# A nanobody against thiosulfate sulfurtransferase

The surface we are looking at belongs to a thiosulfate sulfurtransferase from Pseudomonadota. Our nanobody covers one face of a helix, a patch of methionines and aromatic rings on one side of it, and a strand and loops on the other. Every structure and binding outcome here comes from a model, and none has been measured.

The target sequence, possibly a single domain: MKDAVADPHIVKLDVRDVDEWIAESSSPYGKDFCPRKGRIPGSVWLEWYRMMKPTPTGQMFKSPAEILAECATVGIRRDTPVVVFCFKGARASNTFVALEEAGIRDVRLYLGSWNEWSRDPSLPIDEGLPY

The starting nanobody: QVQLQESGGGLVQAGGSLRLSCAGSGRTDSIVLRAWFRQAPGKEREFVSSITWEDGFTVYRDSVKGRFTIARDNAANAVYLQMNSLKPEDTAVYYCAALAYDSFRPYWGQGTQVTVSS

Computed backbone of the complex, before any changes:
């Protein structure tokens, strides 16, 4: 993940909820669950729910065209190298499957995610509001 | 360092049922998500179903929803795919996959053949 942060050609895709993205909460388990709040530097944001649509019998992935349209809002195309992360890997793993199914050619996972990254004080973070 | 082994494939008539199993071994405590994919002759591999390991959140391919059910057994390090109301278009090699903490890429099983005759 450190190498991806240093490479501007790799999109760092944060799929956490909005309260995590804007640094109000460090986790889905509590506002202060991790010692630091914020983002991995250079990250773009798509909440993991944007890959899916609800049905009466459960969740379904959006079509490949719909997923690519969501990705395009943050500058991701089929040939864009992407590293996906969340808090501890579950949301990112679901998003990985969605992106692979939509035809994104180079998708990687950082399953350590914010839970690992935030706990190492030597690793950089972006704090405060993302705007 | 995760090994996956599929079983339960075979030949079945249309309208029949099969249950696929995928046993995990090795460093299975790092698994975050398990999934089933399939590949028919001359086609690209396609997603069938997934389940998150900790909380059991499931997703299905539209064409199998209501007919297939994914289930997990965390204690046995296994995932299952119950396939009901099978159709000839379900004929494929079925692969199980695992997304694990220690890898950027999925672990894959060897595949099990499912053949649905009309």
């Amino acid at each position: 993940m450190k190498d991806a942060v240093a490479d501007p050609h790799i999109v760092k895709l944060d799929v956490r909820d909005v309260d995590e993205w804007i640094a109000e909460s460090s986790s889905p388990y509590g506002k202060d669950f991790c010692p630091r709040k914020g983002r991995i530097p250079g990250s773009v944001w798509l909440e993991w729910y944007r890959m899916m649509k609800p049905t009466p019998t459960g969740q379904m992935f959006k079509s490949p065209a719909e997923i690519l349209a969501e990705c395009a809002t943050v500058g991701i195309r089929r040939d864009t190298p992407v590293v996906v992360f969340c808090f501890k890997g579950a949301r990112a793993s679901n998003t990985f499957v969605a992106l692979e199914e939509a035809g994104i050619r180079d998708v990687r996972l950082y399953l350590g995610s914010w839970n690992e990254w935030s706990r190492d004080p030597s690793l950089p973070i972006d704090e405060g509001l993302p705007y | 360092q995760v090994q996956l082994q599929e079983s339960g494939g075979g030949l079945v008539q249309a309208g029949g049922s099969l249950r696929l199993s995928c046993a995990g071994s090795g460093r299975t405590d790092s698994i975050v998500l398990r999934a089933w994919f399939r590949q028919a002759p001359g086609k690209e591999r396609e997603f069938v179903s997934s389940i998150t390991w900790e909380d059991g959140f499931t997703v299905y391919r539209d064409s199998v929803k209501g007919r297939f059910t994914i289930a997990r057994d965390n204690a046995a390090n296994a995932v299952y795919l119950q396939m009901n109301s099978l159709k000839p278009e379900d004929t494929a090699v079925y692969y199980c996959a695992a997304l694990a903490y220690d890898s950027f890429r999925p672990y894959w099983g060897q595949g099990t053949q499912v053949t649905v005759s009309s």

Numbering runs sequentially along each chain, without an antibody scheme. At the outset, the binder's CDR1 lies over the helix at target Ser93 and Asn94, CDR2 covers the patch around target Met60 and Phe61, and CDR3 follows the strand at target Leu109. Every change is in the binder, and each mutant is compared with the parent, the best design so far.

## CDR2 and the methionine patch

We begin with phenylalanine 57 to leucine and valine 59 to methionine. Together they are predicted to be neutral, and the parent stays. Phe57 rests against target Trp48, Met52 and Gln59, whereas the smaller leucine reaches only Trp48. The new methionine keeps valine's contacts with target Met60 and Phe61 and picks up Met52 and Gln59, so one side chain may be covering what the other gives up.

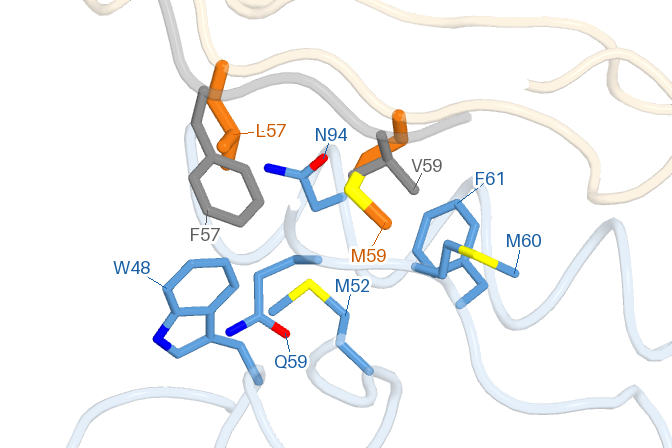
Phenylalanine 57 to leucine and valine 59 to methionine near target Trp48, Met52 and Phe61, with old side chains gray, new ones orange and target residues blue. Throughout, dashed lines are the polar contacts of just the one model drawn; the description keeps to bonds found in a majority of the models.

## The loop at target Lys88

Next come threonine 58 to leucine and tyrosine 101 to arginine. Predicted affinity rises sharply, and this mutant becomes the parent. Position 58 only grazes target Gln59 with either side chain. Tyr101 lies against target Leu111 and Gly112 and hydrogen-bonds to Glu116; arginine keeps the Leu111 contact and bonds to the backbone of Lys88 instead. Its long stem and hydrogen-donating tip plausibly suit that spot, though this pair cannot apportion the credit.

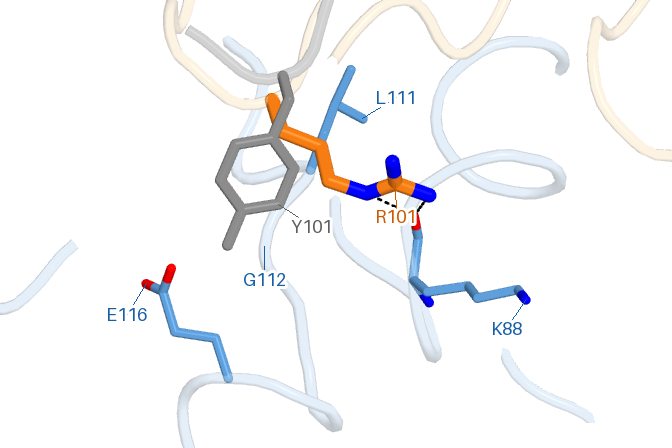
Tyrosine 101 to arginine, with target Lys88, Leu111, Gly112 and Glu116.

Now we combine alanine 100 to valine with arginine 101 to tyrosine. The predicted effect is strongly negative. In the parent, Ala100 just brushes target Leu111, next to the arginine's contacts. The mutant cannot be placed reliably on the target, so we have no new contacts to read.

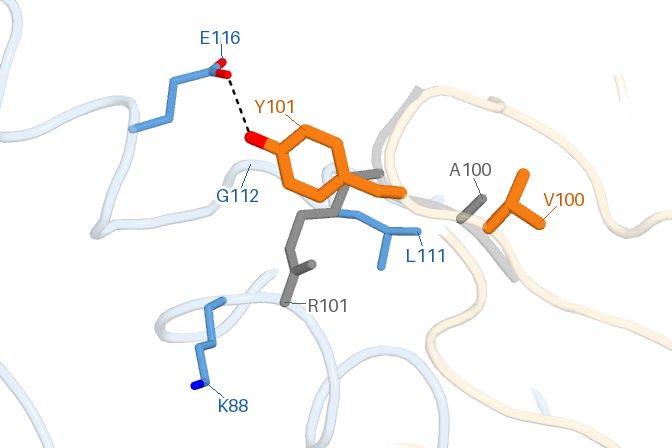
Arginine 101 to tyrosine and alanine 100 to valine, with target Lys88, Leu111 and Glu116.

## The helix and the neighbouring strand

With leucine 33 to isoleucine and arginine 105 to tyrosine, we expect a much weaker binder. Isoleucine keeps leucine's contact with target Ser93 and adds Asn94. Arg105 forms a salt bridge with target Asp106, despite the like charge of Arg108 nearby; tyrosine instead leans on Arg108 and hydrogen-bonds to it. Losing the salt bridge may be the cost, but neither change is tested alone.

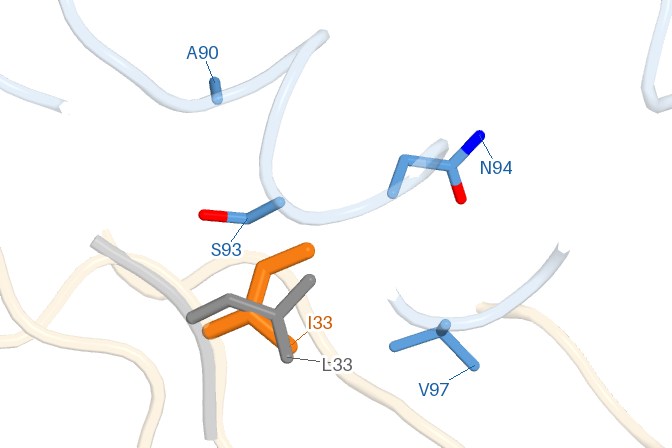
Leucine 33 to isoleucine, with target Ala90, Ser93, Asn94 and Val97.

Serine 103 to asparagine, with phenylalanine 104 to tryptophan, is predicted to impair binding severely. Ser103 lightly touches target Leu109, while asparagine finds no lasting partner. Phe104 sits against Leu109, and their backbones share a hydrogen bond. Tryptophan loses both interactions and lies against target Arg108, suggesting that this stretch of CDR3 has slipped along the strand.

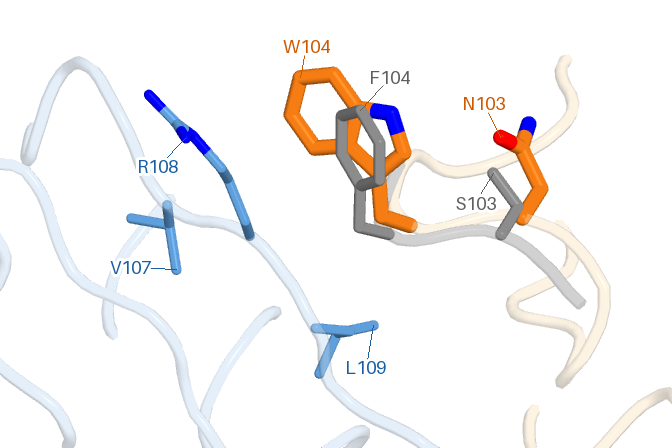
Phenylalanine 104 to tryptophan and serine 103 to asparagine, beside target Val107, Arg108 and Leu109.

## CDR3 around target Leu111

Here is arginine 101 to tyrosine on its own. Predicted affinity falls steeply. The local contacts do not explain it, since tyrosine also touches target Leu111 and bonds to the Lys88 backbone. Farther along, however, binder Phe104 loses its backbone bond to target Leu109, and binder Arg105 its salt bridge to target Asp106. Arginine evidently matters, perhaps by helping the whole loop sit against the strand.

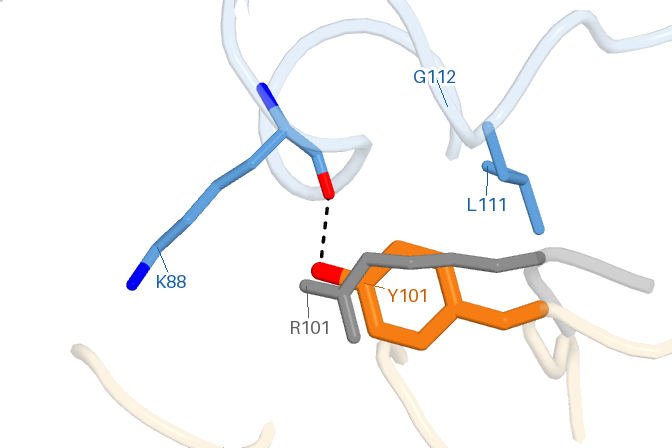
Arginine 101 to tyrosine, with target Lys88, Leu111 and Gly112.

Leucine 99 to valine, also alone, is predicted to be highly deleterious. Leucine nestles against target Ser93, Phe96 and Leu109, whereas the shorter valine merely skims Ser93, Leu109 and Leu111. Some backbone hydrogen bonds appear elsewhere, but binder Phe104 loses its hold on target Leu109. The position seems to need enough reach to fill the space between helix and strand.

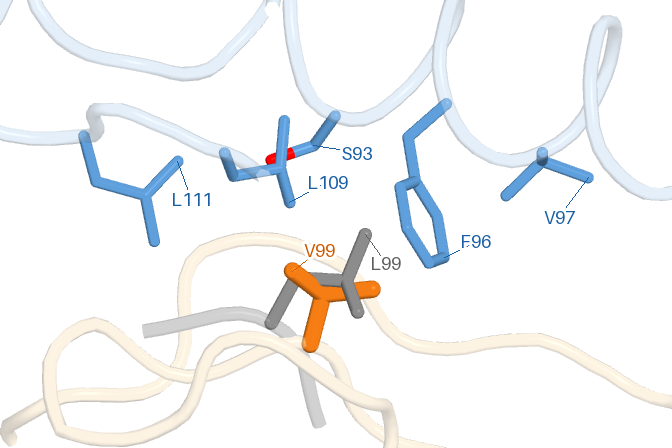
Leucine 99 to valine, among target Ser93, Phe96, Leu109 and Leu111.

## Charges near target Lys88

For glutamate 54 to arginine together with serine 103 to arginine, the predicted effect is heavily negative. The parent's Glu54 forms a salt bridge with target Lys88, and Ser103 sits at the fringe of Leu109. No trustworthy pose emerges for the mutant. A positive charge facing the lysine is a likely problem, although the bulk added at 103 could also contribute.

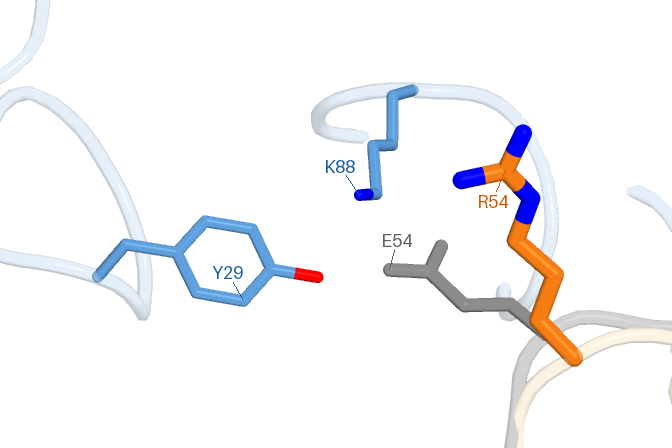
Glutamate 54 to arginine, with target Tyr29 and Lys88.

We then take leucine 33 to glycine and arginine 101 to lysine. This mutant is expected to be a far weaker binder, and its position on the target is uncertain. Glycine removes the side chain that meets target Ser93. Lysine retains the charge but lacks the broad, flat tip that arginine offers the target's Lys88 backbone. Either loss could be responsible.

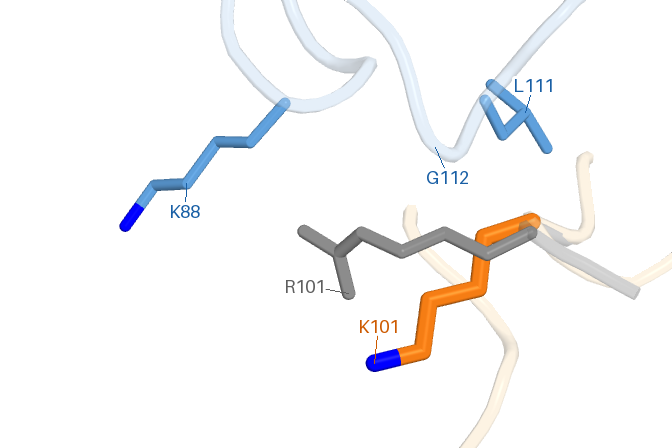
Arginine 101 to lysine, with target Lys88, Leu111 and Gly112.

## The helix face at target Ser93

Leucine 33 to aspartate, paired with alanine 100 to glutamine, is predicted to impair binding greatly. Again the model settles on no dependable complex. Aspartate would put a short, negative side chain against the helix at target Ser93, and glutamine would need more room than alanine beside Leu111. Both explanations remain guesses.

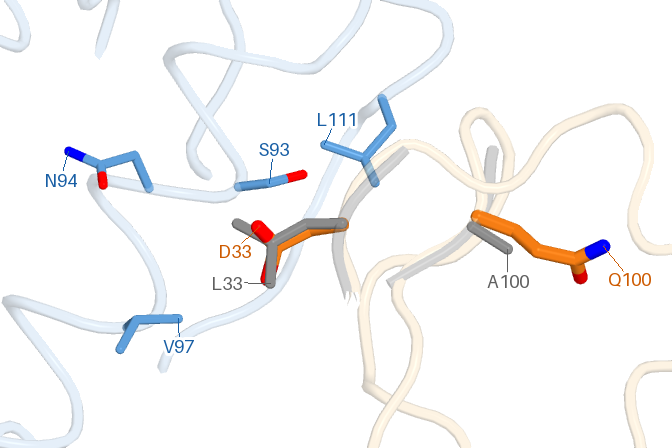
Leucine 33 to aspartate and alanine 100 to glutamine, laid onto the parent's pose near target Ser93, Asn94 and Leu111.

Staying here, we try leucine 33 to arginine alone. The predicted effect is strongly positive, and we have a new parent. Leucine simply rests on target Ser93. Arginine lies along Ser93 and Asn94 and hydrogen-bonds to both Ser93 and the backbone of Ala90. This part of the helix is polar, so a long side chain that donates hydrogen bonds probably satisfies groups that leucine can only cover.

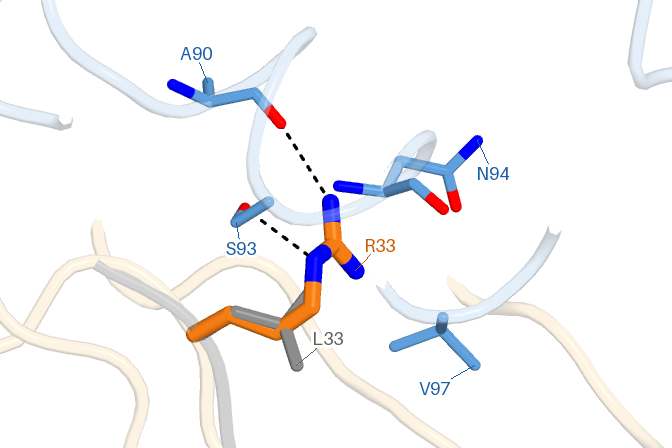
Leucine 33 to arginine, with target Ala90, Ser93, Asn94 and Val97.

Valine 59 to isoleucine with leucine 99 to tyrosine is predicted to improve binding, and both changes are carried forward. Isoleucine extends valine's contacts with target Met52 and Phe61 to Gln59 and Met60. Tyrosine keeps target Ser93 and Phe96 and trades Leu109 for Val97. Fuller coverage of these largely nonpolar surfaces may outweigh the loss of a salt bridge between binder Arg61 and target Glu101, though we cannot credit either change separately.

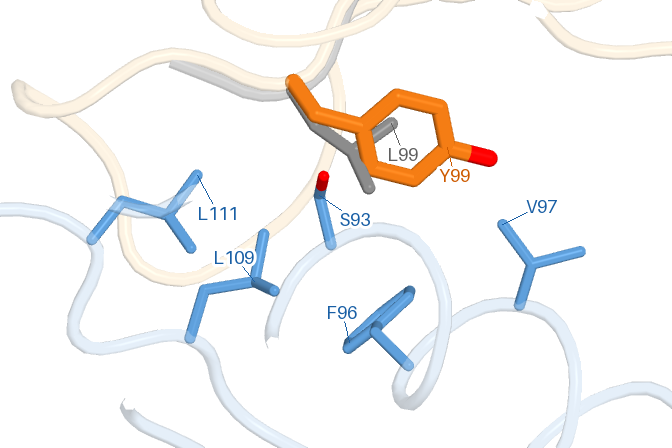
Leucine 99 to tyrosine, among target Ser93, Phe96, Val97 and Leu109.

## Around target Phe96 and Leu109

With phenylalanine 104 to leucine and proline 106 to tryptophan, predicted affinity drops a long way. In the parent, Phe104 makes the backbone bond to target Leu109, and Pro106 rests on target Phe96. The mutant has no convincing pose. Exchanging a compact, rigid proline for tryptophan could reshape the loop, and leucine may support it less well than phenylalanine.

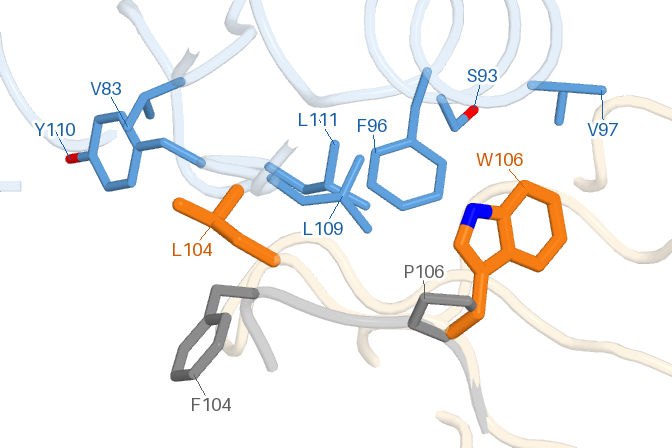
Phenylalanine 104 to leucine and proline 106 to tryptophan, laid onto the parent's pose near target Phe96 and Leu109.

Phenylalanine 57 to tryptophan and tyrosine 99 to arginine are together predicted to be very deleterious, leaving the binding mode unresolved. Tryptophan might crowd the site Phe57 occupies against target Trp48 and Met52. Arginine would replace an aromatic ring with a charge beside target Phe96 and Val97, which are poor partners for it.

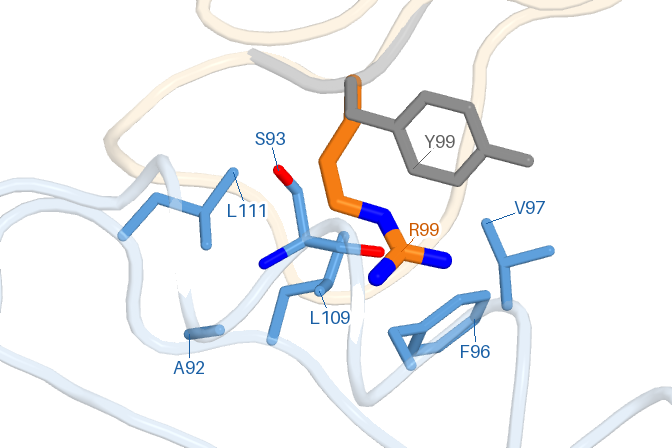
Tyrosine 99 to arginine, laid onto the parent's pose near target Ser93, Phe96 and Val97.

## CDR2 and CDR3 together

Threonine 52 to valine plus phenylalanine 104 to isoleucine gives a large negative predicted effect, without a credible pose. The parent's Thr52 touches target Ala90, and valine matches its shape but lacks the hydroxyl. Isoleucine branches close to the backbone that bonds with target Leu109 and might disturb it. The contacts cannot settle which matters.

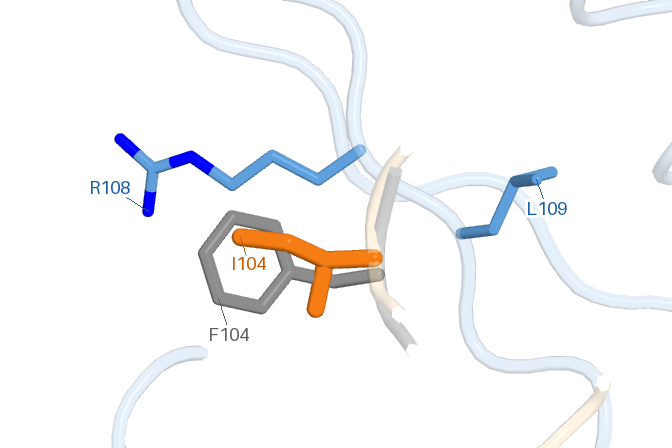
Phenylalanine 104 to isoleucine, beside target Arg108 and Leu109.

From isoleucine 59 to valine and serine 103 to asparagine, we expect a considerably weaker binder. Valine still meets target Met52, Met60 and Phe61 but no longer Gln59, while position 103 grazes target Leu109 as before. Elsewhere, binder Tyr60 gains a backbone bond to target Gln59, and binder Val32 loses target Ala90 and Leu111. Such modest local differences hardly explain so large a fall.

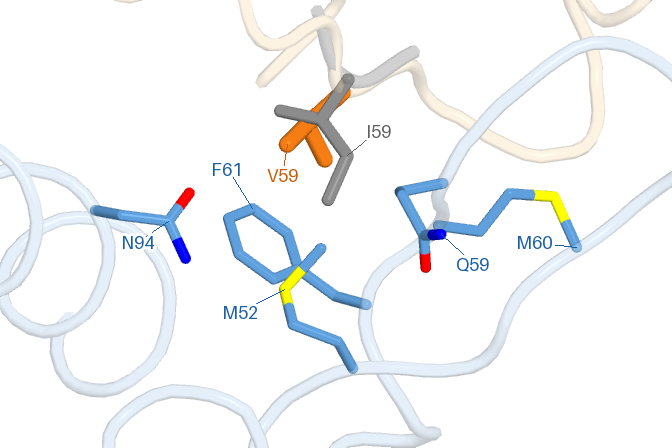
Isoleucine 59 to valine, with target Met52, Gln59, Met60 and Phe61.

## What this surface asks for

The best design overall carries Arg33, Leu58, Ile59, Tyr99 and Arg101. It is predicted to bind much more strongly than the starting nanobody, with a confidently modelled interface.

Its sequence: QVQLQESGGGLVQAGGSLRLSCAGSGRTDSIVRRAWFRQAPGKEREFVSSITWEDGFLIYRDSVKGRFTIARDNAANAVYLQMNSLKPEDTAVYYCAAYARDSFRPYWGQGTQVTVSS

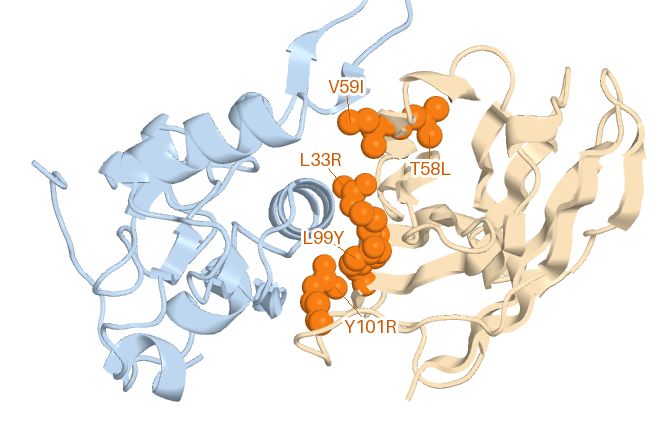
The whole final complex, with the target pale blue, the binder pale orange and side chains that differ from the start as orange spheres.

The predictions favor arginine at binder position 33, hydrogen-bonding to the target helix, and at 101, reaching the target's Lys88 backbone. Position 99 appears to need a large, uncharged side chain against target Phe96. Single changes support arginine at 33 and 101, and size at 99.

On evidence from paired changes, they also favor nonpolar Phe57 and Ile59 over the methionine patch, acidic Glu54 opposite target Lys88, and small residues at 100 and 103. Binder Phe104, Arg105 and Pro106 seem best kept, holding CDR3 against the strand and target Phe96. Binder Val32 and Phe47 also contribute contacts but are never varied.

The predictions argue against tyrosine at 101 and valine at 99 and, less certainly, against glycine or aspartate at 33, a positive charge at 54 or 99, and changes that loosen CDR3's backbone pairing with target Leu109.